Designing a minibinder against a GINS subunit domain-containing protein

The target is a GINS subunit domain-containing protein from the TACK group of archaea, possibly just one domain of it. Its binding site is largely helical, with hydrophobic patches among charged side chains.

Target sequence: MISSRMAECLEDIQSVRVIAKKDLNFERLGIRIFKDVETEVPRWLAEILEEEGACEVIRGGPEIISERLYKEKVSILFAELPQETFQIIRDVVRGSPEDSLIRRDAIELVNRRLGKIMDYLKASILLTSKKPPKNLLVEELILYNALKSIIEEWMRSFVGVRVDR

Starting 87-residue minibinder: SEKEELWKLIEKKVNEKEPLSEELINKAIELIEDEEPKKDGEELADVLKELLKLMPENKEKYKKLIVSFLQKQIVEGFDFEELKKQI

Folding the sequences together gives this model.
């Protein structure tokens, strides 16, 4: 079941980019980081390292929201989104005044992506397509799979349509 | 025990950056579900199950997420203070 704790866990295990302030070797994890070299590490590790002053985390900022919203508006299908887009959206929605332009843009981006997911899902079920759309982020694929499963069960149970996977 | 030997194999493959098969990942899920009957264990196993459902399209991307999850479990098994000593 999709939950806030699932979202937090997913966020923790996603990669972020860091610049280490010294050489670090986590042998049991198979992670080696060199001083002043930009490296991808799990966010849960990046937070520990940043808290200890061992690295600087390179974060995408909220400025990507307006750019990506425009690209989404002009795209027939799903535009490419940076991996960290939903993290940035959460930060904007939680941290911005309700009347801010950036908050409204973030919500509009989500609404447009959700609308496209629902349209694709309806077509996928009608055509018995098995492939999810390209360019969905992992957060969106989790939603897509959950919704598809629920709708396919409903179709089988109440409409009598066989939907094979 | 078999559970401890299986976790040691997973840790070794993560440590040596060797590929994890879907079969090994599924066994890791079973271990997490068995050892974590608490609410937190169920949510962690749910994340891993959802990631497995995603693997057919972007296998390398989602395998990195699964490896990251397993690395976190390894750290929690040996204490964060041991990790900090390497910093």
């Amino acid at each position: 079941m999709i939950s806030s704790r699932m979202a937090e866990c997913l966020e923790d295990i996603q990669s972020v980019r860091v610049i280490a302030k010294k050489d670090l070797n986590f042998e049991r994890l198979g992670i080696r980081i060199f001083k002043d070299v930009e490296t991808e590490v799990p966010r849960w590790l990046a937070e520990i390292l940043e808290e200890e002053g061992a690295c600087e985390v390179i974060r995408g900022g909220p400025e990507i929201i307006s750019e990506r919203l425009y690209k989404e508006k002009v795209s027939i299908l799903f535009a490419e989104l940076p991996q960290e887009t939903f993290q940035i959206i959460r930060d904007v929605v939680r941290g911005s005044p309700e009347d801010s332009l950036i908050r409204r843009d973030a919500i509009e981006l989500v609404n447009r992506r959700l609308g496209k997911i629902m349209d694709y899902l309806k077509a996928s079920i009608l055509l018995t397509s098995k492939k999810p759309p390209k360019n969905l982020l992992v957060e969106e694929l989790i939603l897509y799979n959950a919704l598809k499963s629920i709708i396919e069960e409903w179709m089988r149970s109440f409409v009598g349509v066989r939907v094979d996977r | 025990s078999e559970k401890e030997e299986l976790w040691k194999l997973i840790e070794k493959k993560v440590n040596e950056k060797e590929p994890l098969s879907e079969e090994l990942i599924n066994k890791a899920i079973e271990l997490i579900e068995d050892e974590e009957p608490k609410k937190d264990g169920e949510e962690l196993a749910d994340v891993l199950k959802e990631l497995l459902k995603l693997m057919p399209e972007n296998k390398e991307k989602y395998k990195k997420l699964i490896v990251s999850f397993l690395q976190k479990q390894i750290v929690e098994g040996f204490d964060f203070e041991e990790l900090k000593k390497q910093i």

All structures and outcomes here are computed, so experiments could show different binding effects. Each design modifies the working design, meaning the best so far, and replacements are always in the binder.

The first design changes Pro37 to Val and Val47 to Phe in helix 3. Pro37 has no consistent target contact, while Val47 rests against target Met6 and Cys9. The pair comes out far ahead in the prediction and is kept. Phe47 meets target Ile2 and Met6, Val37 grazes target Arg5, and binder Leu44 shifts onto target Ile13. A larger hydrophobic side chain and a helix relieved of proline could both contribute.

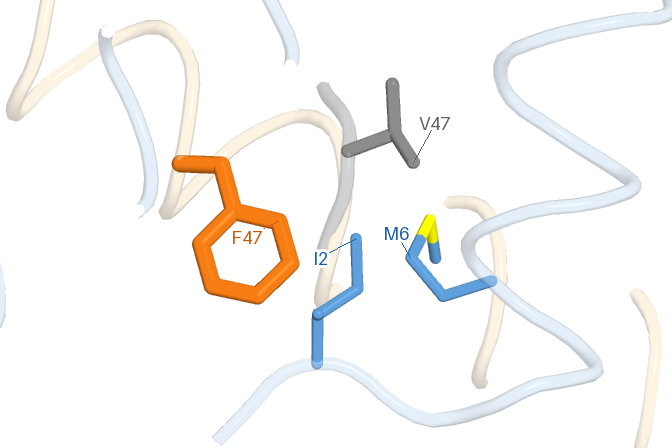
Val47 to Phe near target Ile2 and Met6, with the old binder overlaid on the new pose, the old side chain gray, the new orange and target residues blue. Throughout, dashed lines are the polar contacts of just the one model drawn; the text follows the consensus of the predictions, so the two can differ.

Next come Glu43 to Asn, Leu54 to Lys and Ile87 to Tyr. Glu43 touches target Met6, Leu54 touches target Pro132 and Asn145, and terminal Ile87 sits among target Leu24, Phe26, Leu49 and Glu52. The combination is predicted to be deleterious and is dropped. Asn43 and Lys54 make only glancing contacts, and Tyr87 leaves target Phe26 and Leu49 for Lys22 and Ala54. Poorer packing at any of these positions might be responsible.

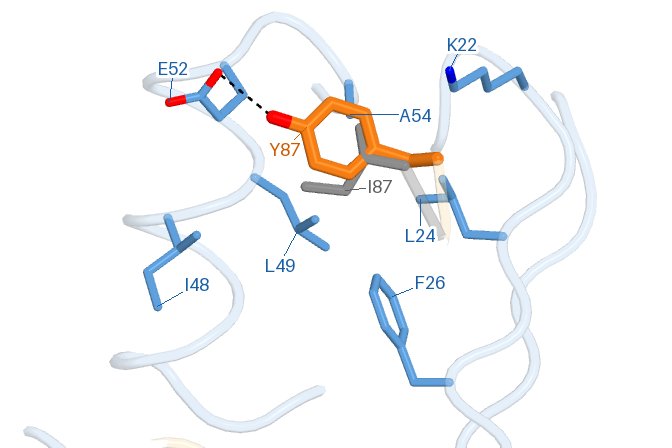
Ile87 to Tyr, with target Lys22, Leu24, Phe26, Leu49, Glu52 and Ala54.

Another design changes Leu54 to Asn, at that same contact with target Pro132 and Asn145, and Lys63 to Gln, off the interface in helix 4. It comes out ahead in the prediction and becomes the working design. Asn54 lies against target Lys130, Gln63 stays out of contact, and binder Phe47 moves onto target Val138, Leu141 and Ile142. That hydrophobic patch may suit the ring better.

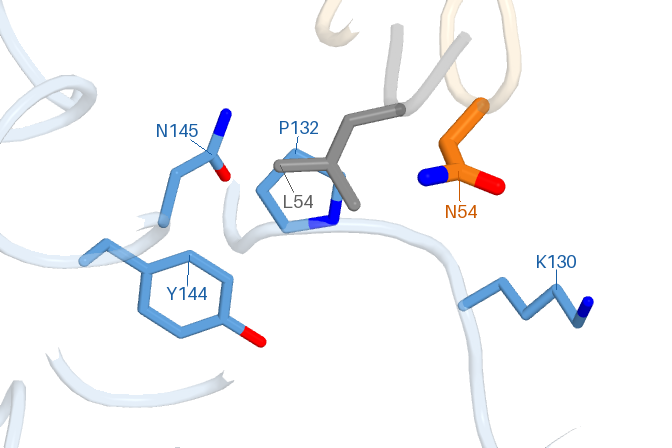
Leu54 to Asn, with target Lys130, Pro132, Tyr144 and Asn145.

Glu43 to His is then paired with Phe69 to Tyr. Glu43 contacts target Met6, and Phe69, in helix 4, covers target Cys9 and Ile13. The prediction puts this design far behind. The binder sits differently, with His43 disengaged and Tyr69 on target Met6. An added hydroxyl may be unwelcome in the original nonpolar contact, though neither replacement is tested alone.

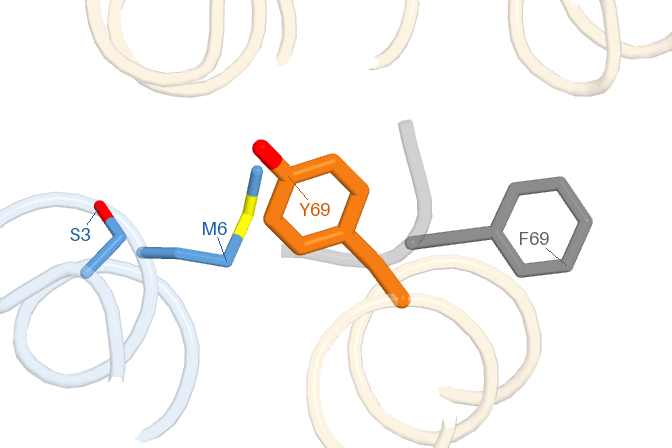
Phe69 to Tyr near target Ser3 and Met6, with the old binder overlaid on the new pose.

Further along helix 4 are Ile74 to Leu and Val75 to Asn. Both original residues touch target Leu29, and Val75 also touches target Trp44. Together the replacements are predicted to be strongly deleterious. Leu74 keeps its contact, but Asn75 retains only target Trp44, and binder Ser68 loses its side-chain hydrogen bond to that tryptophan. A polar amide probably fits this hydrophobic spot poorly.

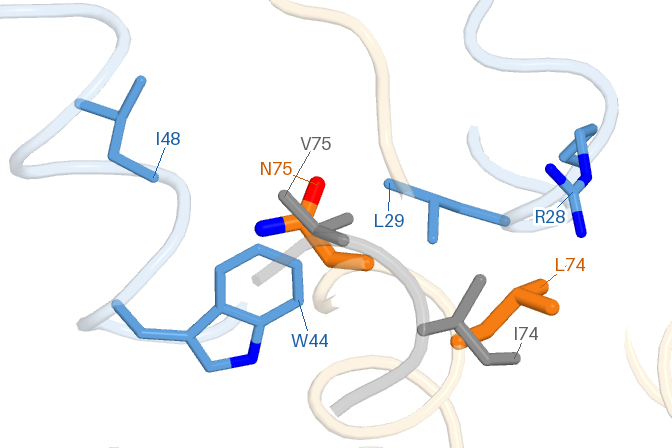
Val75 to Asn and Ile74 to Leu, with target Arg28, Leu29, Trp44 and Ile48.

Leu52 to Met alters a helix 3 residue with no regular partner on the target. This replacement is predicted to be beneficial and is carried forward. Met52 has no partner either, so the contacts do not explain the gain.

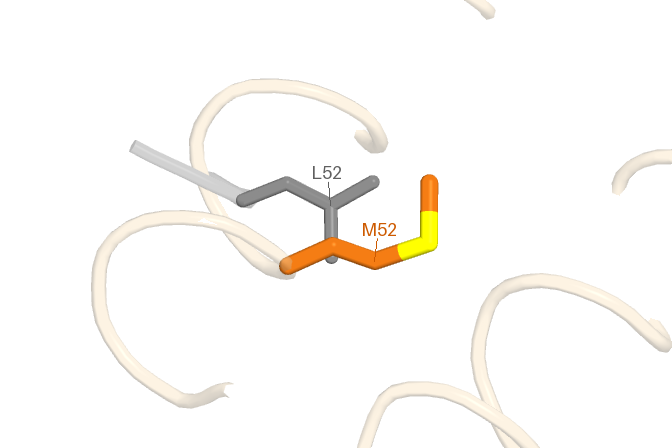
Leu52 to Met, with no target residue close enough to draw.

Ile66 to Ala and Ile74 to Ala trim two helix 4 side chains, of which only Ile74 reaches the target, at Leu29. The result is about neutral in the prediction, and the working design stays. Neither alanine contacts the target, and binder Val75 also lets go of target Leu29, suggesting that this packing is dispensable.

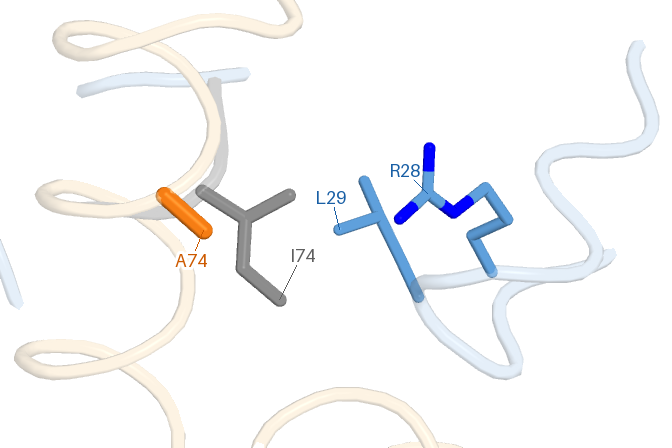
Ile74 to Ala, with target Arg28 and Leu29.

The next design combines Glu36 to Tyr, Leu51 to Met and Leu83 to Arg. Glu36 forms a salt bridge with target Arg5, Leu51 touches target Leu141, and Leu83 lies against target Phe26 and Ile48. It comes out far behind in the prediction. The binder is repositioned, and none of the new residues holds a contact. Losing the charge pair or either hydrophobic contact could account for this.

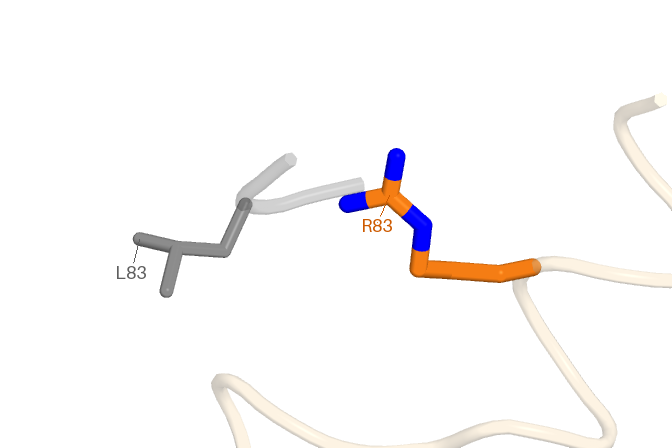
Leu83 to Arg, with the old binder overlaid on the new pose and no target residue close enough to draw.

Ile74 to Ala returns alongside Gly77 to Thr, also in helix 4. Ile74 touches target Leu29, while Gly77 has no stable contact. This pairing is predicted to be strongly deleterious. The binder docks differently, with Ala74 skimming target Ile2 and Ala146 and Thr77 skimming target Met1. These faint contacts do not explain why it moves.

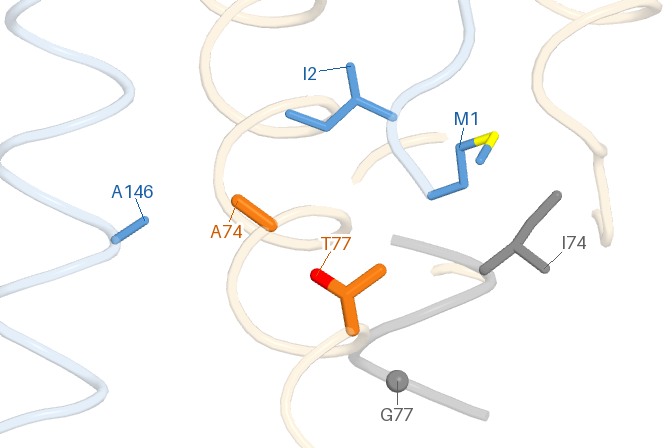
Ile74 to Ala and Gly77 to Thr near target Met1, Ile2 and Ala146, with the old binder overlaid on the new pose.

Now consider Ser68 to Phe with Ile87 to Met. Ser68, in helix 4, hydrogen bonds to target Trp44 and the backbone of target Ile13, while Ile87 touches target Phe26, Leu49 and Glu52. In the prediction, the design falls far behind. Met87 preserves those contacts, but Phe68 keeps only the hydrogen bond from its own backbone to target Trp44. The likelier cause is exchanging a small, bonded hydroxyl for a bulky ring.

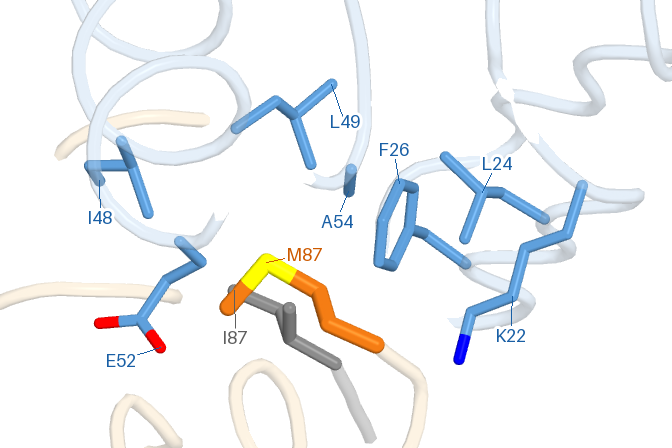
Ile87 to Met, with target Lys22, Phe26, Leu49 and Glu52.

Leu65 to Phe and Ile74 to Arg follow. Leu65, in helix 4, nestles among target Ile13, Gln14 and Val138, and Ile74 meets target Leu29. The pair comes out behind in the prediction. Phe65 keeps the same partners, whereas Arg74 lands near target Arg28. Repulsion between the positive charges is plausible, although the ring may also fit less well.

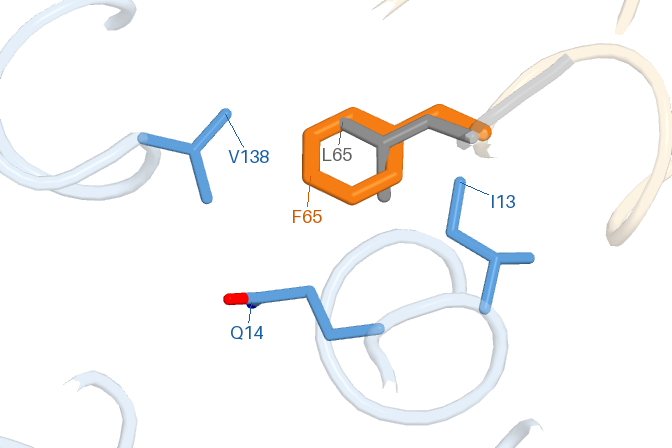
Leu65 to Phe, with target Ile13, Gln14 and Val138.

In helix 1, Glu11 to Asp shortens a side chain that lies along target Arg28 and forms a salt bridge with it. The replacement is predicted to be deleterious. Asp11 only brushes target Glu27 through Gly30, and binder Asn15 loses its hydrogen bond to the target Glu27 backbone. Reach apparently matters as well as charge.

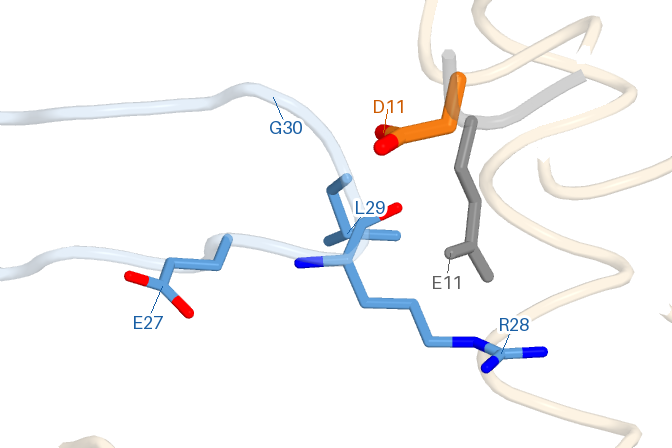
Glu11 to Asp, with target Glu27, Arg28, Leu29 and Gly30.

Glu36 to Tyr is then tried alone, at the helix 3 salt bridge to target Arg5. It comes out far behind in the prediction. The binder changes pose, leaving Tyr36 without a lasting contact. This replacement suffices for a large setback without the earlier ones at 51 and 83, probably because the charge pair helps position the binder.

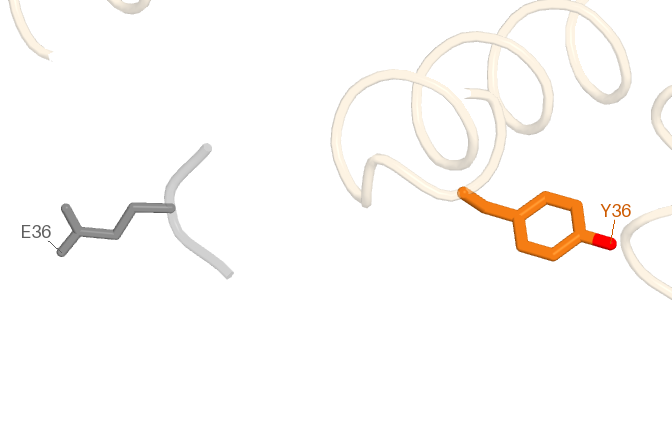
Glu36 to Tyr, with the old binder overlaid on the new pose and no target residue close enough to draw.

Another design takes Glu11 to Asn and Val75 to Ile. Glu11 pairs with target Arg28, and Val75 touches target Leu29 and Trp44. The prediction places it behind the working design. Ile75 keeps both partners, but Asn11 makes no salt bridge, and the hydrogen bond from binder Asn15 disappears again. The resemblance to Asp11 points toward position 11.

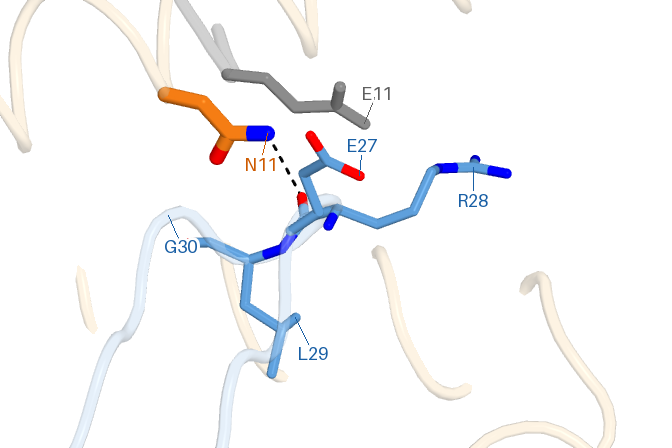
Glu11 to Asn, with target Glu27, Arg28, Leu29 and Gly30.

Next, Leu44 to Ile accompanies Gln71 to Phe. Leu44 contacts target Ile13, while Gln71, in helix 4, lies against target Leu29 and Trp44 and hydrogen bonds to that leucine's backbone. The predicted effect is strongly deleterious. Ile44 shifts to target Met6, Cys9 and Leu10, and Phe71 touches target Arg28, Leu29 and Trp44 without the hydrogen bond. New helix 1 contacts with target Arg28 apparently cannot offset the missing bond or altered packing.

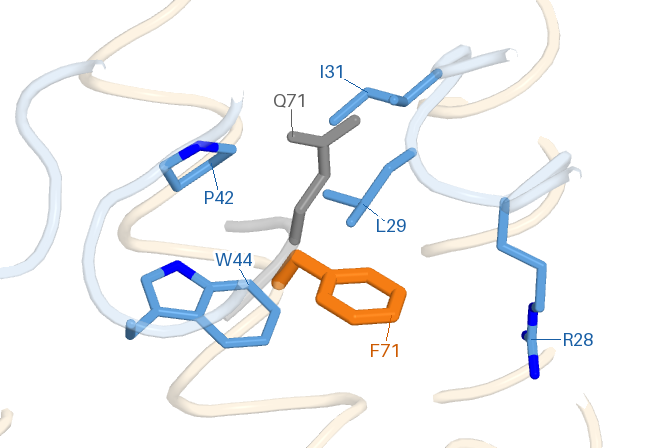
Gln71 to Phe, with target Arg28, Leu29, Ile31, Pro42 and Trp44.

Met55 to Asp is now combined with Ile74 to Ala and Gly77 to Thr. Met55, in the loop after helix 3, touches target Pro132 and Leu141, Ile74 touches target Leu29, and Gly77 has no partner. The design comes out ahead in the prediction, and all three replacements are kept. Asp55 stays against target Pro132 and gains a salt bridge to target Lys131, while Ala74 and Thr77 make no regular contact. Since those two fared badly without it, Asp55 makes the difference, plausibly through the new charge pair.

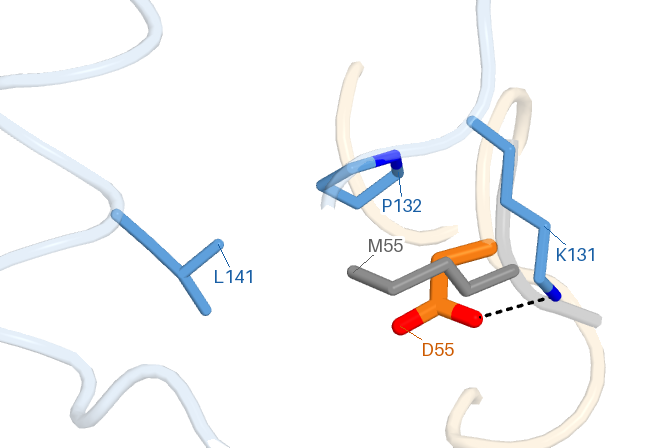
Met55 to Asp, with target Lys131, Pro132 and Leu141.

Glu82 to Tyr changes a helix 4 residue that forms a salt bridge with target Arg28. It is predicted to be strongly deleterious. The binder adopts another placement, with Tyr82 off the interface, suggesting that this acid also helps hold the binder's orientation.

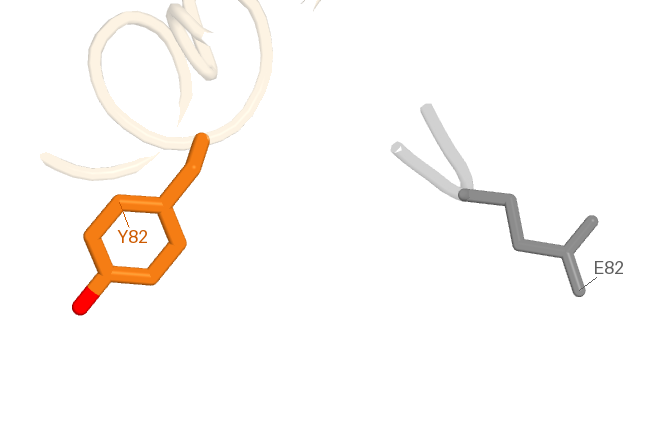
Glu82 to Tyr, with the old binder overlaid on the new pose and no target residue close enough to draw.

The best design overall carries Pro37 to Val, Val47 to Phe, Leu52 to Met, Leu54 to Asn, Met55 to Asp, Lys63 to Gln, Ile74 to Ala and Gly77 to Thr. It comes out far ahead of the start in the prediction, with a confidently modelled interface.

Final sequence: SEKEELWKLIEKKVNEKEPLSEELINKAIELIEDEEVKKDGEELADFLKELMKNDPENKEKYQKLIVSFLQKQAVETFDFEELKKQI

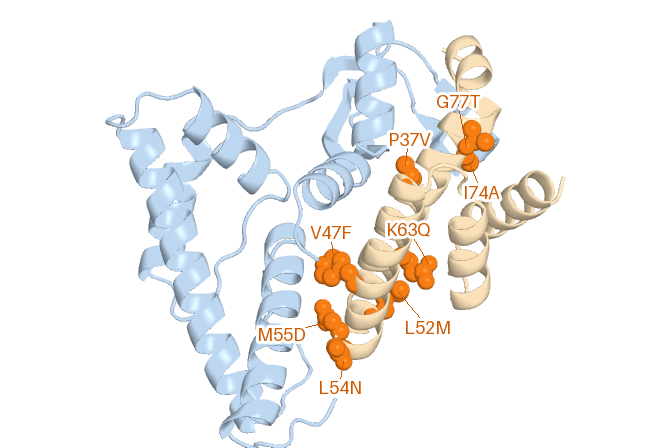
The final complex, with the target pale blue, the binder pale orange and side chains that differ from the start as orange spheres.

Against this target, the predictions favor hydrophobic packing by helices 3 and 4. Binder Phe47 and Leu51 cover the patch around target Leu141, binder Leu44, Leu65 and Phe69 surround target Ile13, binder Val75 meets target Trp44, and binder Leu83 and terminal Ile87 cover target Phe26. Among these, a small Ser68 and a polar Gln71 supply hydrogen bonds to the target backbone. Most of this evidence comes from combined replacements, so individual contributions are uncertain.

The predictions also favor acids facing the target's basic residues: binder Glu36 for target Arg5, binder Glu11 and Glu82 for target Arg28, and binder Asp55 for target Lys131. They argue most directly against shortening Glu11 or putting tyrosine at 36 or 82. More tentatively, they disfavor aromatic rings at binder positions 68 and 71, added polarity at 69 and 75, and a positive charge at 74.